How can a small helical protein grip a surface that mixes exposed nonpolar side chains, bare backbone and charges of both signs? The site considered here, built largely from loops and helices, belongs to a SUF system NifU family Fe-S cluster assembly protein from the PVC group.

Target sequence: MRSPSEDPYTDAVMRHFRNPRHRRPVPPGEALAEENNPLCGDRIRVTLRLADGVVRGLEYDICGCALSTASASMMSCILNGKTPAEVRRLTALFQRLVAGGEISGKERSELGEVVAFQQIRSYPVRRKCALLPWRALEKALATLDRPAGRGSSKEAGG

Starting binder, 64 residues: MSFREELRRRLRFIYRRYFRGGRRPPEEIRRYIRAYLAEVEREVRRVGDPEIARLYREIKRRLQ

Predicted structure:
Amino acid sequence: MRSPSEDPYTDAVMRHFRNPRHRRPVPPGEALAEENNPLCGDRIRVTLRLADGVVRGLEYDICGCALSTASASMMSCILNGKTPAEVRRLTALFQRLVAGGEISGKERSELGEVVAFQQIRSYPVRRKCALLPWRALEKALATLDRPAGRGSSKEAGG
Amino acid sequence: MSFREELRRRLRFIYRRYFRGGRRPPEEIRRYIRAYLAEVEREVRRVGDPEIARLYREIKRRLQ
Repeated sequence: MRSPSEDPYTDAVMRHFRNPRHRRPVPPGEALAEENNPLCGDRIRVTLRLADGVVRGLEYDICGCALSTASASMMSCILNGKTPAEVRRLTALFQRLVAGGEISGKERSELGEVVAFQQIRSYPVRRKCALLPWRALEKALATLDRPAGRGSSKEAGG
Repeated sequence: MSFREELRRRLRFIYRRYFRGGRRPPEEIRRYIRAYLAEVEREVRRVGDPEIARLYREIKRRLQ
């Protein structure tokens, strides 16, 4: 076949697939967000807290392929401890990486192991597998940002 | 884990979930499947696996 270096299943991806960091069961009632990929059947549930303005306890439950599982594991390693603004910035940076955009040396350092996904830029549809966990996290953060004080749904049904 | 293994697994999943038993997926899903088939067309030819080729052709036929 072809050399292993042309394969998106790099050493870093396989390490995270075999030993995912911060993975645990997350029941639907505990999840802040759930996302799925209709082309591969991947599903992820994400939970977290915001404490002192930063992400704490970012954990996920994934039924997925090696690419999405490794992406979730790497995501959890670099985004715990970040503010929601930093999460949005690093998500945009990761999106640029996998789309084949320019990434500076400083930006590569910020992404850390996540740069292993650079090769997936040649596979636009499979790019969605790598992005799935990051979308779930952004959705979870959006859930936490919704003002509880709007209260209209609690009052209106009456 | 390899392109061939992932390719087979994804084509099997697409067929079983969306087409087996005469099923027809919604148009949004069909668009995603067309994009995926286009992305993997060269690889399907290159790997030369009979099951992969059969699944690819059948899914493509069902999308028309």

All structures and binding outcomes here come from calculation rather than experiment. Each trial modifies the best design so far, called the reference, and is compared with it.

Trial 1 is F3L/Y32L. Binder Phe3 lies against target Arg126, and Tyr32, in helix 2, against target Pro38, Leu39 and Lys128. Predicted binding is improved, and this becomes the reference. Leu3 turns to target Pro8 and Tyr9, while Leu32 keeps only Leu39. Smaller aliphatic side chains may fit more easily, though neither can be credited alone.

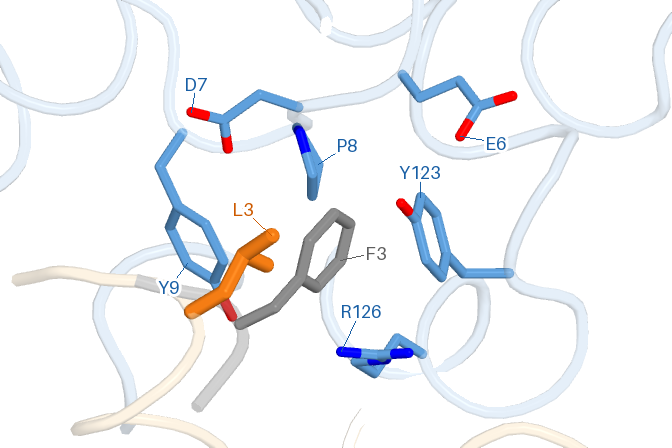
F3L beside target Pro8, Tyr9 and Arg126, with the old side chain gray, the new one orange and target residues blue. Dashes in these pictures mark polar contacts in a single prediction; only those that persist from model to model count as bonds in the text.

In trial 2, V40G/E43G alters two helix 2 residues facing target Arg126: Val40 grazes it and Glu43 forms a salt bridge. The variant comes out behind in the prediction, with no reliable pose. Glycines remove both contacts and probably loosen the helix.

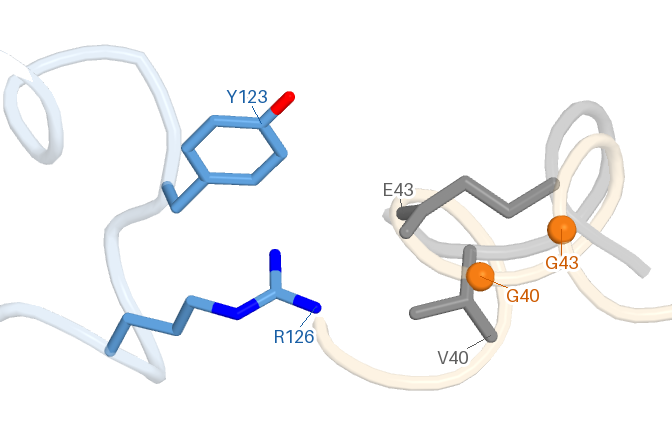
V40G/E43G near target Tyr123 and Arg126.

Trial 3 tests F13Y/Y18K in helix 1. Phe13 covers target Leu39, Cys40 and Gly41; Tyr18 touches target Pro38 and hydrogen-bonds to its backbone. Predicted binding is essentially unchanged, so the reference stays. Tyr13 covers the same patch and Lys18 keeps the hydrogen bond, which may explain the tolerance.

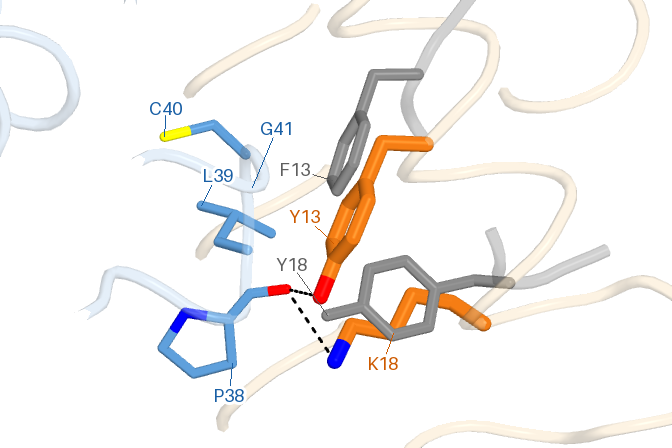
F13Y/Y18K with target Pro38, Leu39, Cys40 and Gly41.

Trial 4 is E6P/E39Q. Binder Glu6 rests on target Tyr9. Glu39 lies along target Tyr123 to Val125, hydrogen-bonding to the Val125 backbone and pairing with Arg126. The variant ranks far lower and cannot be placed with confidence. Proline may distort helix 1, and glutamine lacks the charge for a salt bridge.

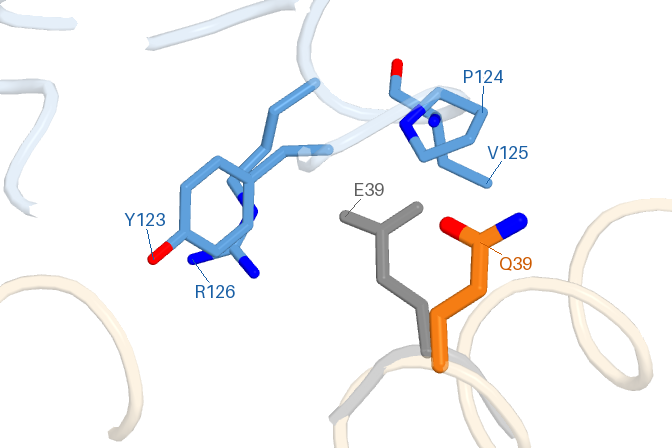
E39Q laid onto the earlier pose, by target Tyr123 to Arg126.

Trial 5, M1Q/R10Q, replaces binder Met1, which brushes target Tyr9, Met14, Arg18 and Ala66, and Arg10, which presses on target Cys40 and Arg126. Predicted binding is stronger, and both glutamines are carried forward. Gln1 meets target Phe17, while Gln10 lightly touches target Leu39, Cys40, Arg126 and Cys129. Removing a positive charge beside Arg126 plausibly helps.

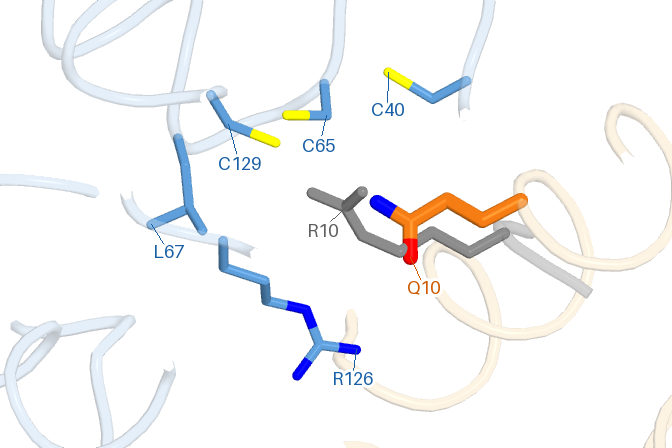
R10Q among target Cys40, Arg126 and Cys129.

In trial 6, L7F/V47L, binder Leu7 starts in slight contact with target Arg126, and Val47 has no lasting contact. This pair ranks lower. Phe7 only skims target Tyr9 and Arg126, Leu47 makes no steady contact, and binder Tyr36 loses target Leu39. The added bulk seems to buy little packing in this pose.

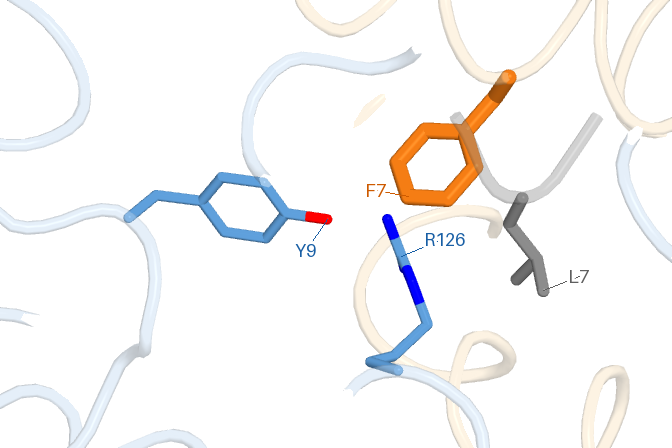
L7F near target Tyr9 and Arg126.

Trial 7 makes L3Q/I14V in helix 1, where Leu3 sits on target Tyr9 and Ile14 on target Leu39. Predicted binding is greatly reduced, and the pose is uncertain. One side chain becomes polar and the other shorter, probably weakening both nonpolar contacts.

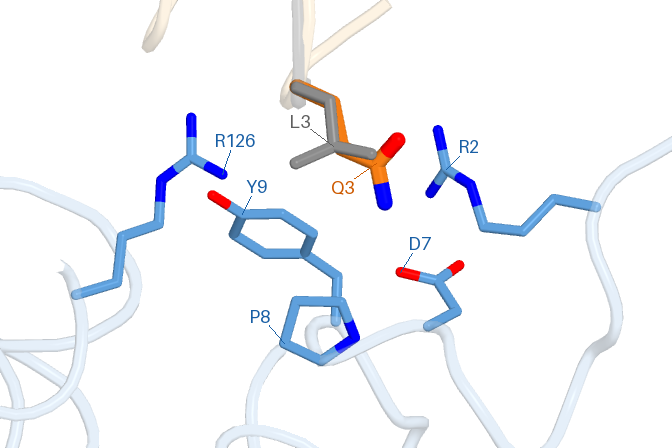
L3Q laid onto the earlier pose, near target Pro8 and Tyr9.

Trial 8 is E43A/I52V/A53E. Binder Glu43 pairs with target Arg126, while Ile52 and Ala53, in helix 3, have no steady target contact. The design comes out far behind in the prediction. None of the new residues engages the target, and binder Ile33 replaces Ile14 against target Leu39. The lost salt bridge is a likely cause, although helix 3 could matter indirectly.

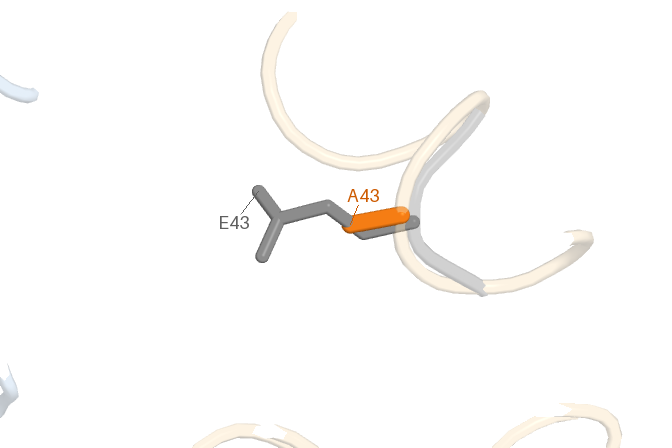
E43A with the old binder laid onto the new pose and no target residue close enough to draw.

Trial 9 combines L3I/L7I/I29V. Binder Leu3 contacts target Tyr9, while Leu7 and Ile29 just reach target Arg126 and Pro38, respectively. Predicted binding is much weaker, and no trustworthy pose emerges. Branching close to the backbone at positions 3 and 7 may suit helix 1 less well than leucine.

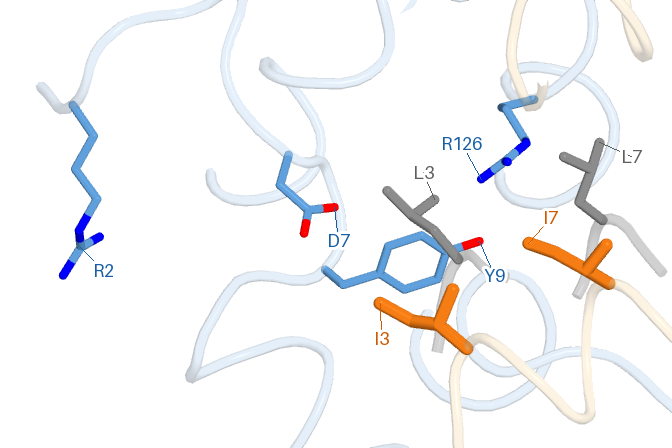
L3I/L7I near target Tyr9 and Arg126.

Trial 10 is F13Q/Y36S/E39S. Binder Phe13 covers target Leu39 to Gly41, Tyr36 spans target Leu39 and Val125, and Glu39 engages target Tyr123, Val125 and Arg126. The variant ranks far lower, without a dependable pose. Losing two rings and a charge together presumably strips away too much interface.

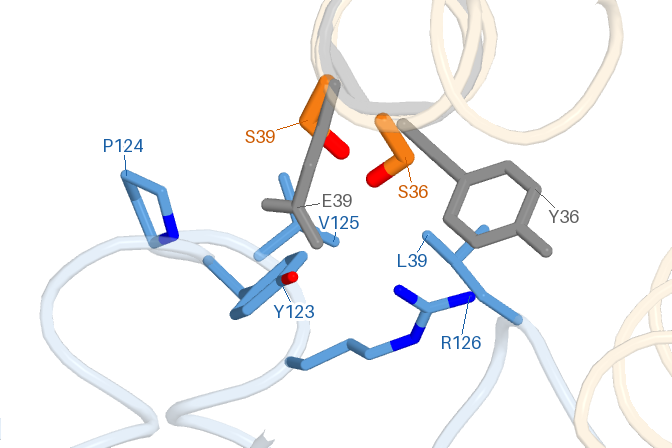
Y36S/E39S laid onto the earlier pose, by target Leu39, Val125 and Arg126.

In trial 11, E6G/A35L, binder Glu6 touches and hydrogen-bonds to target Tyr9, and Ala35 scarcely reaches target Val125. The pair comes out ahead in the prediction and becomes the reference. The pose shifts: Leu35 settles on Val125, and Gly6 lightly meets target Gly64 and Cys65. Binder Arg9 gains target Cys63 and a hydrogen bond to the Gly64 backbone, and Gln10 packs against target Cys40. Glycine may let helix 1 approach while leucine fills a gap. These gains apparently outweigh the loss of Glu39's salt bridge and of the Ile14 and Tyr36 contacts with target Leu39.

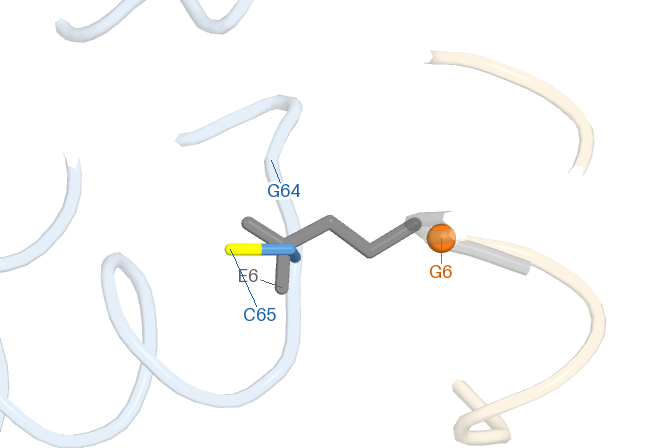
E6G near target Gly64 and Cys65, with the old binder laid onto the new pose.

Trial 12 pairs L7F/E43A. Binder Leu7 now has no steady contact, whereas Glu43 hydrogen-bonds to target Tyr9 and pairs with Arg126. Predicted binding is sharply reduced. Phe7 reaches target Tyr123 and Arg126, but Ala43 holds nothing, and binder Arg9, Gln10 and Tyr18 lose contacts. Every removal of Glu43 has fared poorly, suggesting that its carboxylate matters, though it is never changed alone.

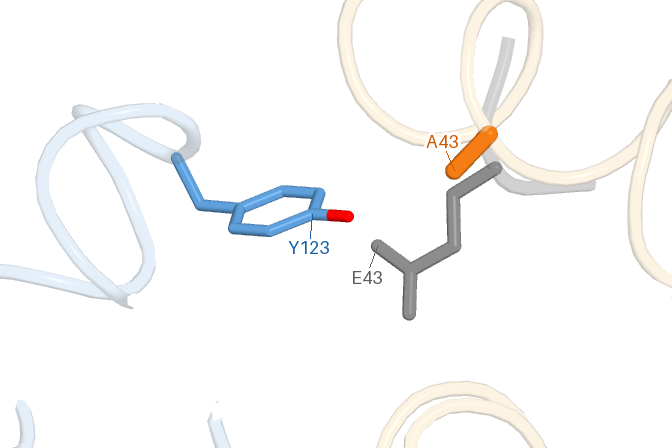
E43A near target Tyr123, with the old binder laid onto the new pose.

Trial 13 is G6R/R46K. Binder Gly6 lies near target Gly64 and Cys65, and Arg46 forms a salt bridge with target Asp7. It ranks much lower. The pose moves again, with Arg6 hydrogen-bonding to target Tyr9 and Lys46 disengaged. Binder Glu39 regains its salt bridge, but Leu3 loses Tyr9, and Arg9 loses target Cys63 and Gly64. A long side chain at position 6 probably prevents the close approach.

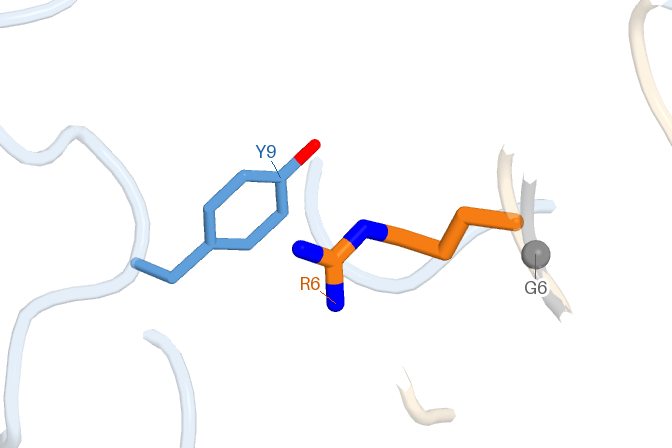
G6R beside target Tyr9, with the old binder laid onto the new pose.

Trial 14, I14F/R42Q, changes two light contacts: binder Ile14 with target Leu39, and Arg42 with target Glu6 and Tyr123. Predicted binding is far weaker, and the placement is unreliable. Such slight contacts do not explain this, although a ring at position 14 might crowd its surroundings.

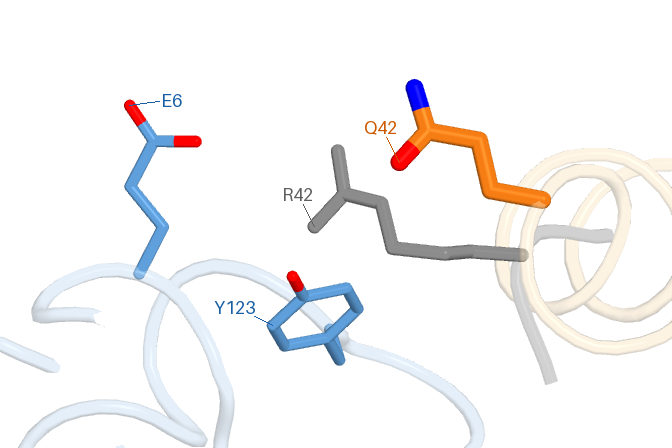
R42Q near target Glu6 and Tyr123.

Trial 15 is R17Y/Y18T/E39M. Binder Arg17 grazes target Pro38, Tyr18 bonds to the Pro38 backbone and touches Leu39, and Glu39 hydrogen-bonds to the backbone of target Val125 and Arg126. The variant falls far behind in the prediction, with no convincing pose. Methionine cannot replace those carboxylate bonds, and threonine is probably too short to reach Pro38.

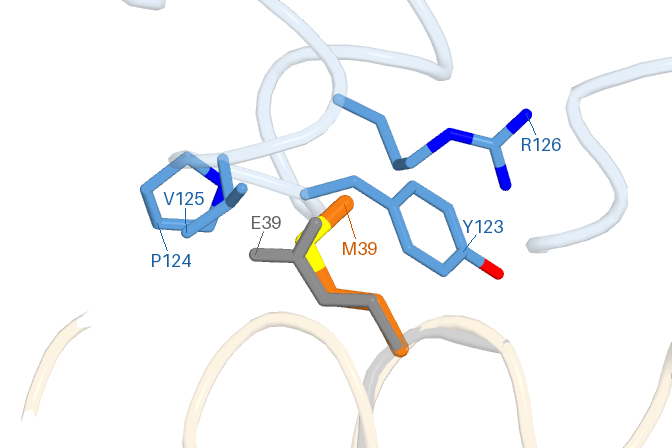
E39M laid onto the earlier pose, by target Tyr123 to Arg126.

In trial 16, F13Y/R42A, binder Phe13 covers target Pro38 to Gly41, and Arg42 skims target Glu6 and Tyr123. Predicted binding is about the same, and the reference is retained. Tyr13 keeps most of the packing and hydrogen-bonds to the Pro38 backbone, while Ala42 makes no steady contact. Arg42 thus looks dispensable here, pointing toward I14F as the problem in trial 14.

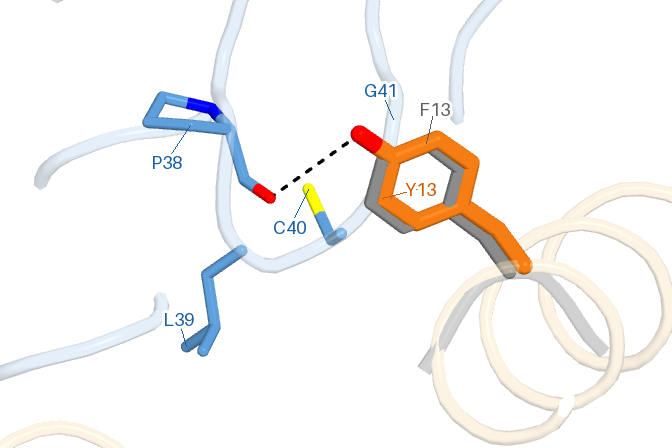
F13Y against target Pro38 to Gly41.

Trial 17, F13I/Y36W, replaces the same Phe13 along with binder Tyr36, which rests on target Val125 and Arg126. Predicted binding is reduced. Trp36 adds target Leu39, and binder Arg9 and Arg17 gain hydrogen bonds to the target backbone, but Ile13 touches only target Gly41. A flat ring seems to cover this patch better than a branched chain.

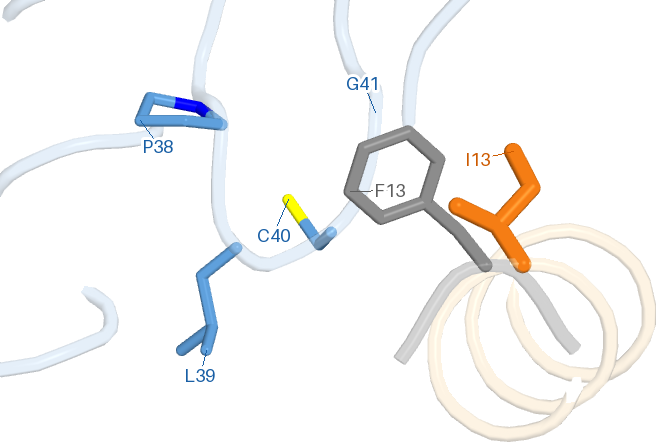
F13I against target Pro38 to Gly41.

Trial 18 is E5D/L7F/V47L, at three binder positions without steady target contacts. The design ranks higher and becomes the reference. Phe7 now packs against target Tyr9, while Asp5 and Leu47 remain unengaged. This may offset the loss of Glu43's hydrogen bond to Tyr9, the loss of Arg46's salt bridge, and Glu43's new proximity to the like-charged target Asp7. L7F/V47L ranked lower in trial 6, so either the intervening pose shift or E5D may make the difference.

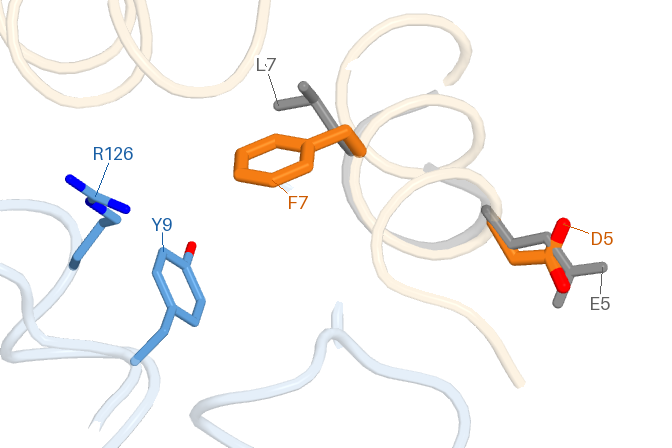
E5D/L7F near target Tyr9 and Arg126.

This design is the best overall and ranks far above the start, with a confidently predicted interface. It carries M1Q/F3L/E5D/E6G/L7F/R10Q/Y32L/A35L/V47L.

Final binder: QSLRDGFRRQLRFIYRRYFRGGRRPPEEIRRLIRLYLAEVEREVRRLGDPEIARLYREIKRRLQ

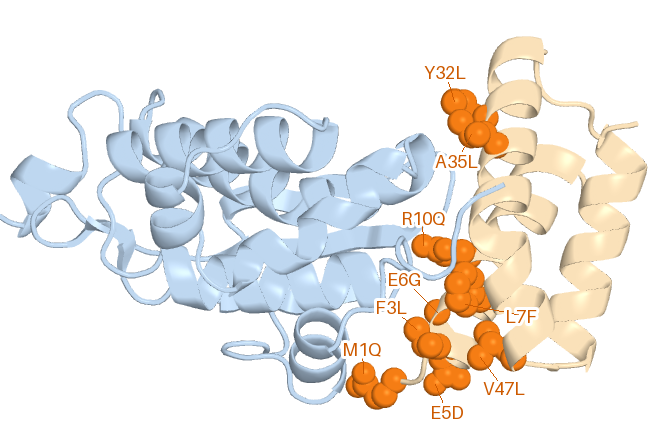
The final complex, with the target pale blue, the binder pale orange and side chains that differ from the start as orange spheres.

For this target, the predictions favor nonpolar cover at three places. Target Tyr9 takes binder Leu3 and Phe7. The loop from target Pro38 to Gly41 takes phenylalanine or tyrosine at binder position 13, supported by Leu32, Ile33 and a long hydrogen-bond donor at 18. Target Val125 takes binder Leu35 and Tyr36.

The favored polar contacts center on two binder glutamates. Glu39 meets target Arg126 and the neighboring backbone, while Glu43 pairs with Arg126 in earlier models and with target Arg2 in the final one. Glycine at binder position 6 appears to let Arg9 reach target Cys63 and Gly64, and neutral Gln10 hydrogen-bonds to target Asp42.

The predictions argue against removing either glutamate, losing the ring at 13, placing proline or arginine at 6, or replacing Leu3 or Ile14 with the residues tried. Because every trial combines substitutions, each of these preferences remains an inference.